# Substitutions in an antibody Fv directed at a CsbD-like protein

The target is a CsbD-like domain-containing protein from Desulfuromonadales, and the sequence used may represent a single domain of it. The binding site is largely helical, taking in a connecting loop and the start of the C-terminal tail.

Target sequence: MTNEELRARWHQLRGLAREFWGELTGDDVNFIGGQRELLVGKLEEKYGMSREEAEKQVEEFFNSVAGPEA

The binder is an antibody Fv with a heavy chain (HC) and a light chain (LC), each numbered sequentially.

Starting design: VH: QVQLVQSGAEVKKPGSSVKVSCKASGYTFTNYNINWVRQAPGQGLEYLGIILTKIDRTNYNEKFKGRVTITADKSTSTAYMELSSLRSEDTAVYYCARQAFIIELVDDPFDVWGQGTMVTVSS VL: DVVMTQSPLSLPVTLGQPASISCRSSQSLDDGDESLDFYWFQQRPGQSPRRLIYQASKRSSGVPDRFSGSGSGTDFTLKISRVEAEDVGVYYCMQTLENPPTFGQGTKLEIK

Structure prediction before any mutation:
């Protein structure tokens, strides 16, 4: 998912992100506002993970919510 | 047809554990998360937790942390909820309910519920 | 936890008359995208809960148009324009904005 797609779809994705990362709050997802850098940064902050691991999880999230066609 | 079919009623003694199953059919199991909710006799609904079936991530209601374990078996399209250290106040009907985790379906949470599993805890 | 408070808790209604159920949350459910993390469920006697309304105001598939939901922020309402015998049961509101999801206490609708 591109940065442009993420920003455009954030209103659909924010709830899924909170389910994927249970430590994210409503204030966190508002702060992120569909910006990949801010999502990665919040994961580093909330989970204490490295940037590499945070970026890996963000990719896993996008792959999970995109899903295969039926 | 889409359905969630739960395991049968159980009678348990205090201090024991119970494991309830929830078998999904008629849809792609990994496109939906499974929530667990309970209802004590004559009372309202109480949320237990969720499993993200694609990746086996769980989030639990803090009230039940340490006593509840939710798992899923992708090969059988079945989710499980285990509640340990049972007390009489855990007597309830336990429900599973699905929630979409795919962006095309995200606006349809809690659309299908299992039939419920009565768990009775008595000495 | 967000506390969801329903009123009334018991609602006897004459067939064909309207009914209205309120739900108030202990904090605003507005998260910048409106109050969309709010739901109404119906539980008929002896059955599992059934989702009636999602996103505060949208009817689930198969729900008659006599059911309508409205509200935002902390105050939400479920209305039934003409109560029918099949509407007997307990109605629950729910929020999913904050973890854990929480339900109202329920409103028991009965025909008098």
């Amino acid at each position: 998912m591109t940065n442009e797609e993420l920003r455009a779809r954030w209103h659909q994705l924010r709830g899924l992100a909170r389910e994927f990362w249970g430590e994210l709050t409503g204030d966190d997802v508002n702060f992120i506002g569909g910006q990949r850098e801010l999502l990665v940064g919040k994961l580093e902050e909330k989970y204490g993970m490295s940037r590499e691991e945070a970026e890996k999880q963000v990719e896993e999230f996008f792959n999970s919510v995109a899903g295969p066609e039926a | 047809q889409v359905q969630l079919v739960q395991s049968g009623a159980e009678v348990k003694k205090p201090g024991s554990s119970v494991k309830v199953s929830c078998k999904a059919s008629g849809y792609t199991f990994t496109n939906y998360n499974i929530n667990w909710v309970r209802q004590a006799p004559g009372q309202g609904l109480e949320y237990l937790g969720i499993i993200l079936t694609k990746i086996d991530r769980t989030n639990y209601n803090e009230k039940f942390k340490g006593r509840v374990t939710i798992t899923a078996d992708k090969s059988t399209s079945t989710a499980y909820m285990e509640l340990s250290s049972l007390r009489s106040e855990d007597t309830a009907v336990y429900y599973c309910a699905r929630q979409a985790f795919i962006i095309e379906l995200v606006d349809d949470p809690f659309d299908v519920w299992g039939q419920g599993t009565m768990v009775t805890v008595s000495s | 936890d967000v506390v969801m408070t329903q009123s009334p808790l018991s609602l006897p209604v004459t067939l064909g008359q309207p009914a209205s159920i309120s739900c108030r949350s202990s904090q605003s459910l507005d998260d910048g995208d409106e109050s969309l993390d709010f739901y109404w469920f119906q539980q008929r006697p002896g059955q599992s809960p059934r989702r009636l309304i999602y996103q505060a105001s949208k009817r689930s598939s198969g729900v008659p148009d006599r059911f309508s939901g409205s509200g935002s922020g902390t105050d939400f309402t479920l209305k039934i324009s003409r109560v029918e015998a099949e509407d007997v049961g307990v109605y629950y509101c729910m929020q999913t904005l904050e973890n854990p999801p929480t339900f109202g206490q329920g409103t028991k609708l009965e025909i008098k």

Binder residues carry the prefix HC or LC, and residues without one belong to the target. Initially, the three HC loops gather around Glu19 and Phe20, CDR-H3 extends to Leu16 and Val65, and the LC forms backbone hydrogen bonds to Arg14 and Arg18. All structures and binding effects are model predictions, so experiments might give different results. Each round modifies the parent sequence, meaning the best design up to that point, and is compared with it.

1. HC F101I underperforms the starting design in silico. In CDR-H3, HC Phe101 lies against a hydrophobic patch formed by Leu16, Phe20, Phe61 and Val65, whereas the isoleucine variant cannot be placed reliably on the target. Hydrophobicity alone therefore seems insufficient, and a side chain that branches next to the backbone may be the wrong shape here. The starting design remains the parent sequence.

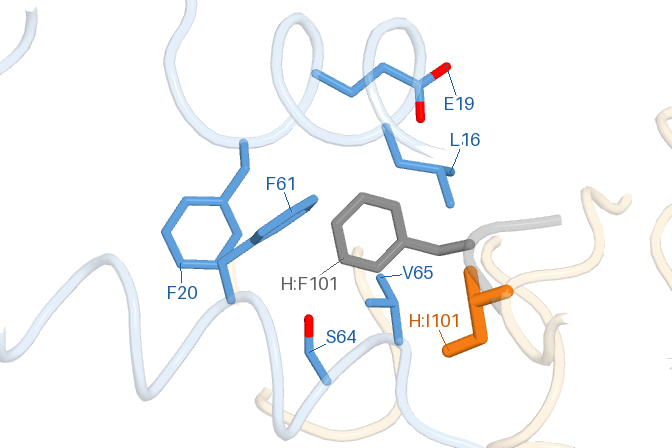
HC F101I, with the old side chain in gray, the new one in orange, and target Leu16, Phe20, Phe61 and Val65 among the residues in blue. Each close-up shows one of several predicted models, with close polar atoms joined by dashes; the discussion ignores those that don't recur across predictions.

2. With HC I102F + LC E98Y + LC N99E, computed binding goes down. In the parent sequence, HC Ile102 rests on Val65 and Gly67, while the two CDR-L3 residues only graze Arg18 and nearby glycines. The variant yields no dependable bound structure, so contacts cannot show which substitution is responsible, and none is kept.

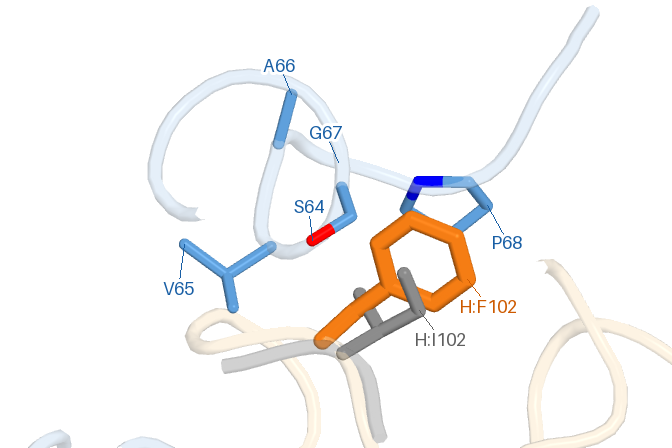
HC I102F beside the target segment from Ser64 to Pro68.

3. HC F101A comes out ahead in the prediction. Alanine gives up the ring's hydrophobic packing and only brushes Leu16, Ser64 and Val65, but HC Ile50 in CDR-H2 gains contact with Glu19. A very small residue may let the surrounding loops settle more favorably. Size is unlikely to be the whole explanation, since isoleucine is also smaller than phenylalanine and falls behind it. This variant becomes the parent sequence.

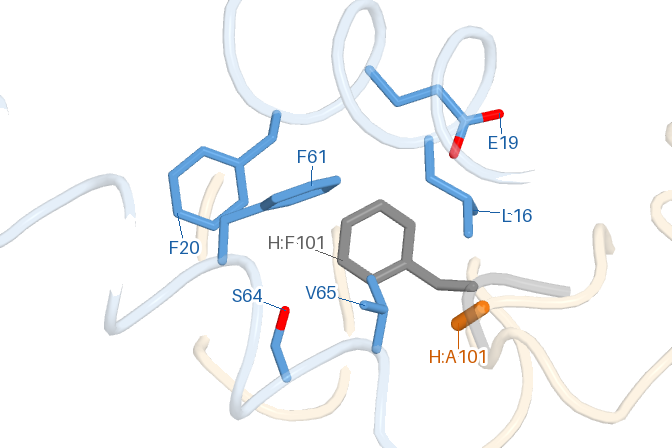
HC F101A among target Leu16, Glu19, Phe20, Phe61, Ser64 and Val65.

4. Predicted affinity is lower for HC N33R + LC L97D. HC Asn33 in CDR-H1 hydrogen-bonds to Glu19; arginine makes a salt bridge instead and also reaches Leu16 and its backbone. In CDR-L3, LC Asp97 keeps the backbone bond to Arg18 and adds a salt bridge to it, but loses the leucine's contact with Gly26. These apparent gains do not explain the result, although the cost of stripping water from the new charges might. The pair is discarded.

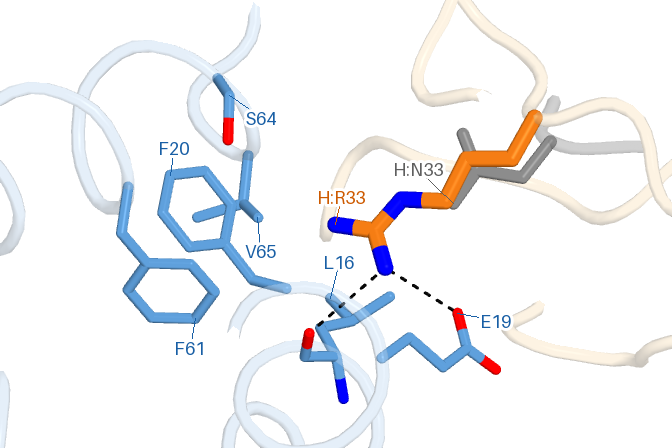
HC N33R near target Leu16, Glu19 and Phe20.

5. HC R57Y comes out behind in the prediction. Both side chains lean on Phe20 from CDR-H2, but only arginine also hydrogen-bonds to its backbone. The loss of that bond is the likely cause, as a long, flexible donor can reach a carbonyl that a rigid ring misses. HC Arg57 stays.

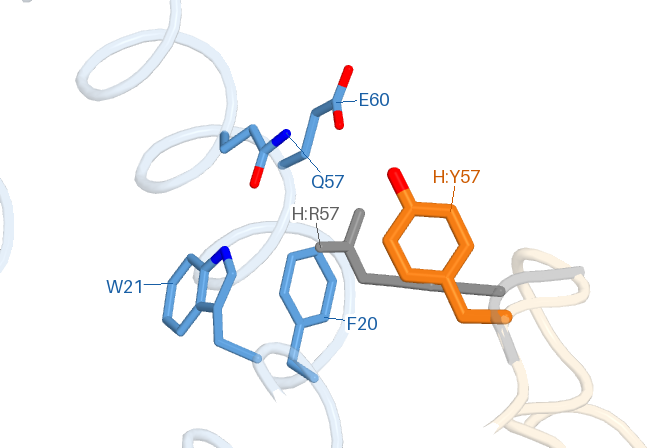
HC R57Y with target Phe20, Trp21, Gln57 and Glu60.

6. For HC L52W + HC A101W + LC D31W, computed binding goes down sharply. HC Leu52 in CDR-H2 covers Glu19 and Phe20, whereas tryptophan shifts to Leu16, Phe20 and Phe61. HC Trp101 presses on Ser64 and Val65, which lose their packing with HC Lys54 and HC Ile102, respectively. In CDR-L1, LC Trp31 spreads over Arg14, Val29 and Asn30 but forfeits the salt bridge that the parent's aspartate makes with Arg14. Crowding and the missing charge pair may both contribute, and all three substitutions are dropped.

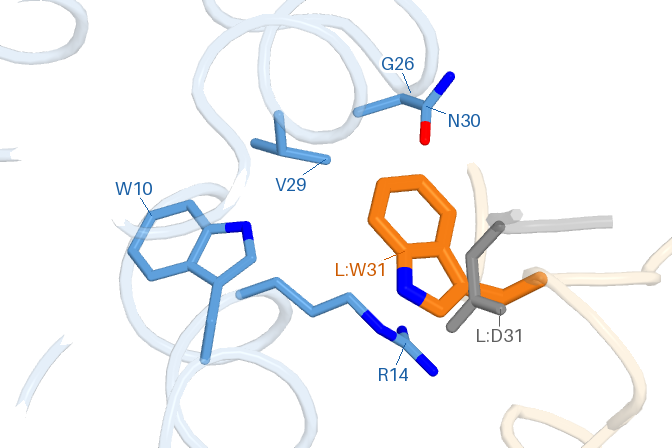
LC D31W alongside target Trp10, Arg14, Gly26, Val29 and Asn30.

7. HC I50K + LC E98N underperforms by a wide margin in silico. The parent sequence has HC Ile50 against Glu19 and LC Glu98 bonded to the backbone of Gly26, while the variant has no trustworthy placement. Lysine might seem a natural partner for Glu19, but its length and charge could disturb an already well-surrounded residue. The two effects cannot be separated, and neither substitution is retained.

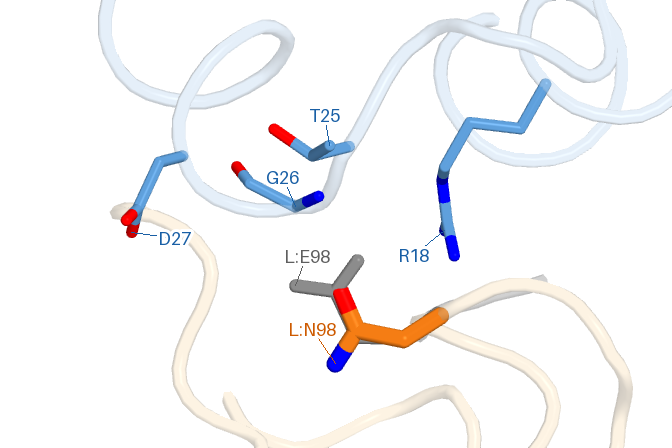
LC E98N, superimposed on the parent's pose, near target Arg18, Thr25, Gly26 and Asp27.

8. HC L52Y gives a lower predicted affinity. Tyrosine preserves the leucine's packing with Glu19 and Phe20 and adds hydrogen bonds to the backbones of Leu16 and Phe20, while HC Ile55 gains contact with Glu60. The contacts do not account for the decline; possibly a larger, more polar residue costs more to bury than its bonds repay. Leucine is kept.

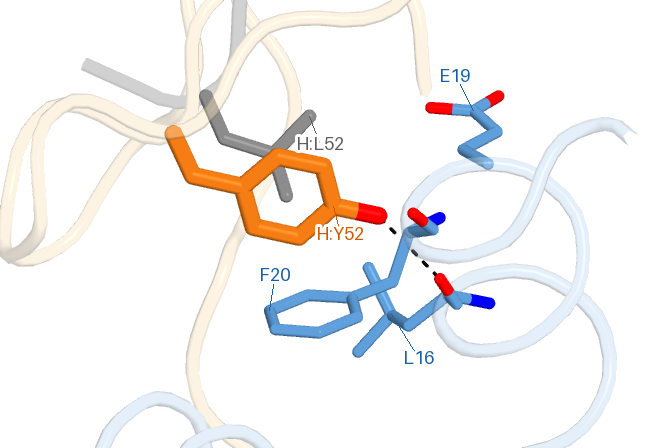
HC L52Y facing target Leu16, Glu19 and Phe20.

9. The pair HC N33H + HC I102H comes out behind the parent sequence in the prediction. HC His33 only skims Leu16 and Glu19, without the asparagine's hydrogen bond. HC His102 leaves Val65, lying on Gly67 and Pro68 and bonding to the Ser64 backbone. HC Asn31 gains contacts with Pro68 and Glu69, but these may be poor compensation for the losses at Glu19 and Val65. Neither histidine is carried forward.

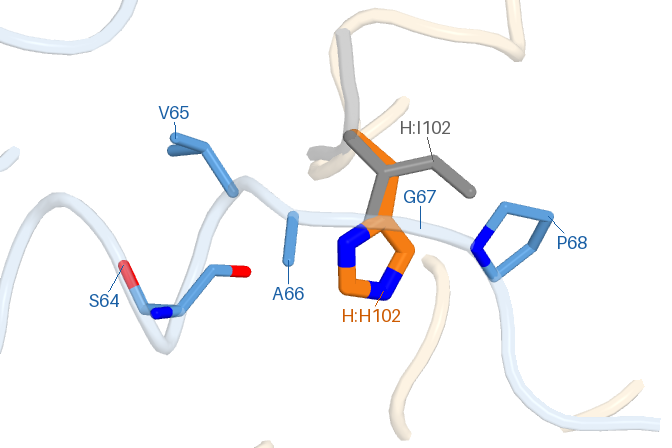
HC I102H along target Ser64, Val65, Ala66, Gly67 and Pro68.

10. LC G32Y leaves computed binding about the same. The CDR-L1 glycine makes only glancing contact with Asn30, and tyrosine adds an equally faint one with Gly33. The position appears to lie at the rim, where a ring fits but buries little surface. The parent sequence is unchanged.

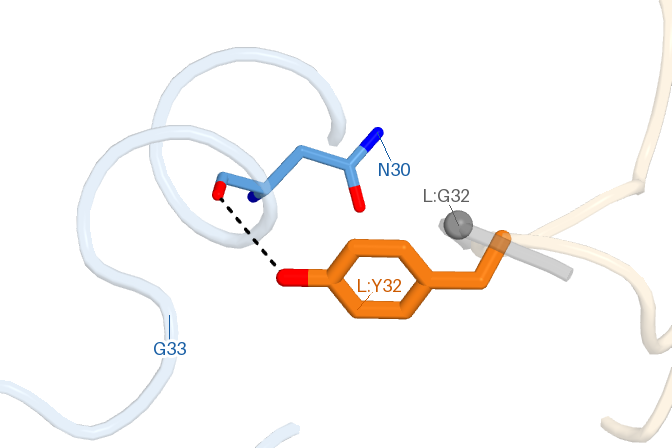
LC G32Y near target Asn30 and Gly33.

11. HC I102V + LC L36R outperforms the parent sequence in silico. Valine keeps the isoleucine's contacts with Val65 and Gly67 and adds Ala66 and Pro68, while HC Thr28 and HC Asn31 form hydrogen bonds to the backbone of the target's tail. In CDR-L1, LC Arg36 lies against His11, where leucine had no persistent partner. Either the closer tail or the new LC contact could underlie the gain, and both substitutions are carried forward.

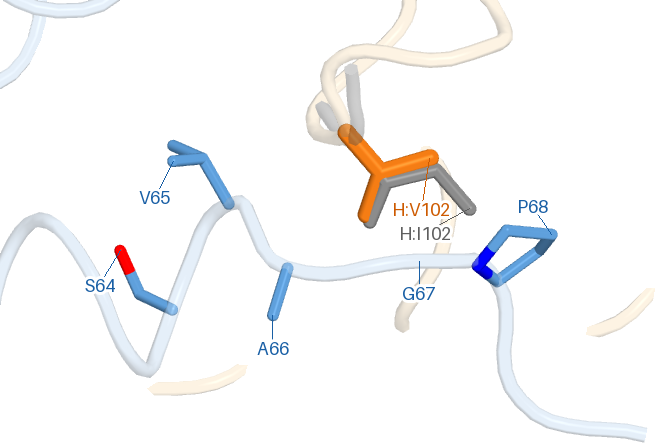
HC I102V beside target Val65, Ala66, Gly67 and Pro68.

12. With HC I55V, predicted affinity is essentially unchanged. Both residues touch Phe20 from CDR-H2, which suggests that the extra carbon of isoleucine contributes little. The parent sequence keeps isoleucine in this round.

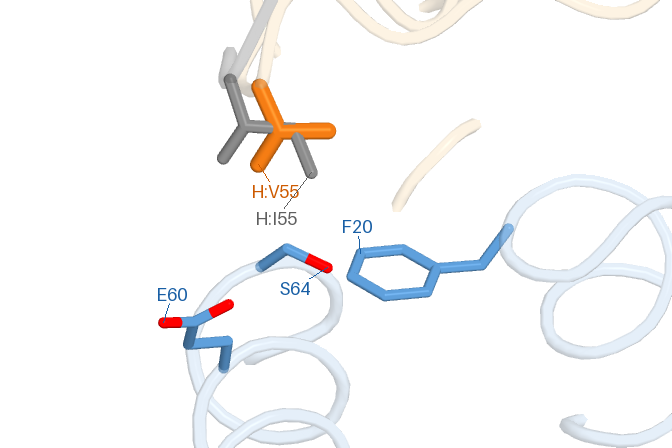
HC I55V with target Phe20, Glu60 and Ser64.

13. LC R36Y + LC L97N comes out level in the prediction. Tyrosine loses the contact with His11, and asparagine loses that with Gly26 while preserving the bond to Arg18, which uses the binder's backbone. Unless opposing effects cancel, neither lost contact seems essential, which cautions against crediting round 11 to His11 alone. The pair is not adopted.

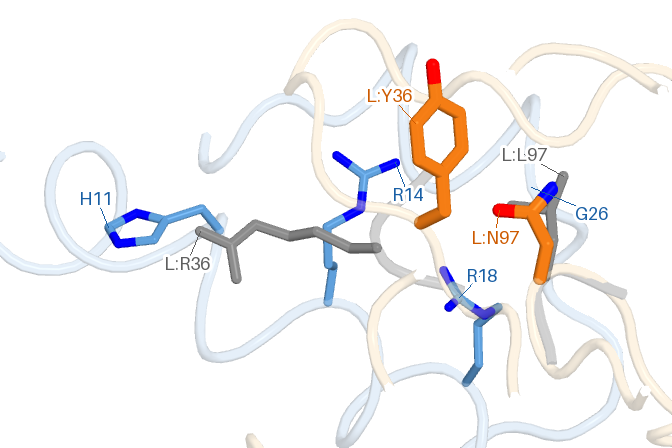
LC R36Y + LC L97N with target His11, Arg14, Arg18 and Gly26.

14. Predicted affinity is far lower with HC A101I + HC V102L. HC Ile101 engages Leu16 more fully than alanine does, but HC Leu102 loses Val65 and Ala66, and HC Thr28 and HC Thr30 release the tail. The larger pair may displace CDR-H3. That would agree with the isoleucine result in round 1, although leucine may share the blame. The parent sequence stands.

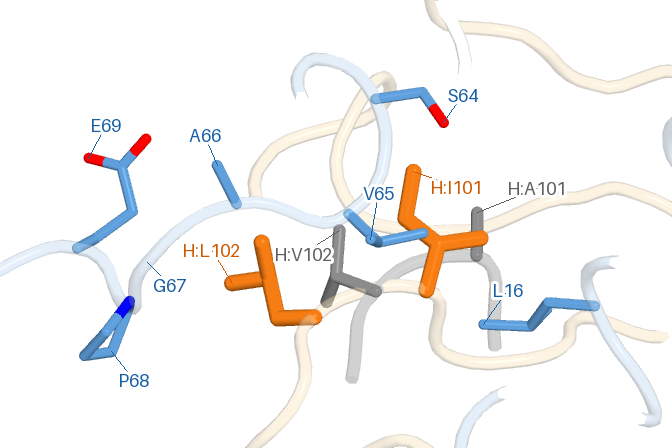
HC A101I + HC V102L with target Leu16 and the segment from Ser64 to Glu69.

15. For HC I55V + HC Q99S + HC V102I, computed binding goes up. HC Val55 still touches Phe20. In CDR-H3, HC Ser99 hardly reaches Glu19, to which glutamine was hydrogen-bonded. The restored HC Ile102 holds Val65 and Gly67 but not Ala66 or Pro68, and the tail contacts of HC Thr28 and HC Thr30 disappear. These losses do not explain an improvement. Serine may relieve crowding near Glu19, but it is never tested alone. All three substitutions enter the parent sequence.

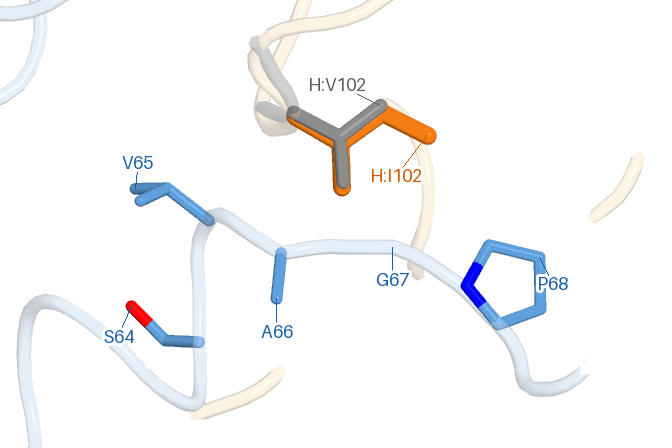
HC V102I next to target residues Ser64 through Pro68.

16. HC V106A performs on a par with the parent sequence in silico. The CDR-H3 valine sits against Gln12 and Leu16, whereas alanine makes no lasting contact, so this packing appears to add little. Valine is retained.

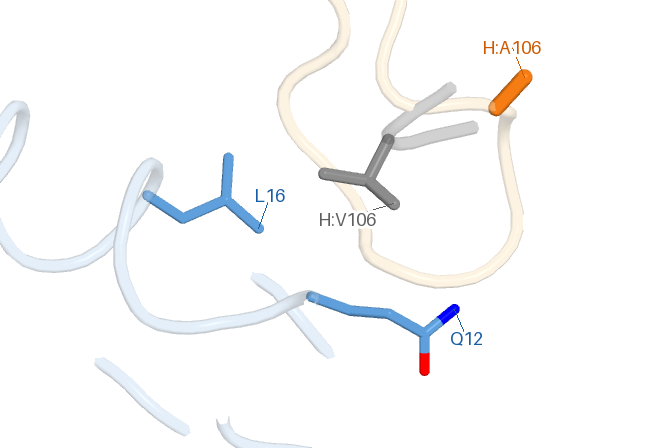
HC V106A opposite target Gln12 and Leu16.

The best design overall comes from round 15, and its predicted affinity is far higher than that of the starting design. It carries HC I55V + HC Q99S + HC F101A + LC L36R, with HC position 102 back at isoleucine. Its interface is modelled with moderate confidence.

Final design: VH: QVQLVQSGAEVKKPGSSVKVSCKASGYTFTNYNINWVRQAPGQGLEYLGIILTKVDRTNYNEKFKGRVTITADKSTSTAYMELSSLRSEDTAVYYCARSAAIIELVDDPFDVWGQGTMVTVSS VL: DVVMTQSPLSLPVTLGQPASISCRSSQSLDDGDESRDFYWFQQRPGQSPRRLIYQASKRSSGVPDRFSGSGSGTDFTLKISRVEAEDVGVYYCMQTLENPPTFGQGTKLEIK

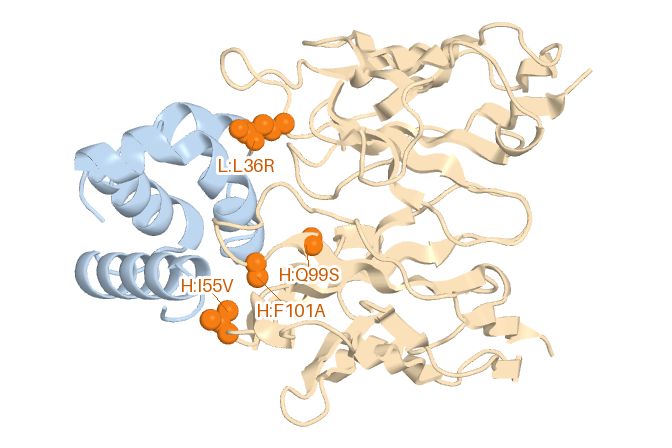
The final complex, with the target in pale blue, the binder in pale orange and the side chains that differ from the start as orange spheres.

Around Glu19 and Phe20, the predictions favor hydrogen-bond donors supported by aliphatic packing: HC Asn33 and HC Arg57 alongside HC Ile50, HC Leu52 and either valine or isoleucine at HC 55. In CDR-H3 they favor alanine at HC 101, the only improvement isolated by a single substitution, followed by isoleucine or valine at HC 102 against Val65. Serine is accommodated at HC 99. HC Lys54, HC Asn59 and HC Ile103 also bond to the target's backbone, although their side chains are never varied. On the LC, the favored arrangement pairs LC Asp31 with Arg14 and sets the CDR-L3 backbone against Arg18. There appears to be more freedom at LC 32, LC 36 and HC 106.

The predictions disfavor phenylalanine or isoleucine at HC 101 and tyrosine at HC 52 or HC 57. Combined substitutions also argue, less directly, against new positive charges beside Glu19 and against introducing several tryptophans at once. Across this site, computed binding appears to reward side chains that fit the available space more than those that simply add contacts.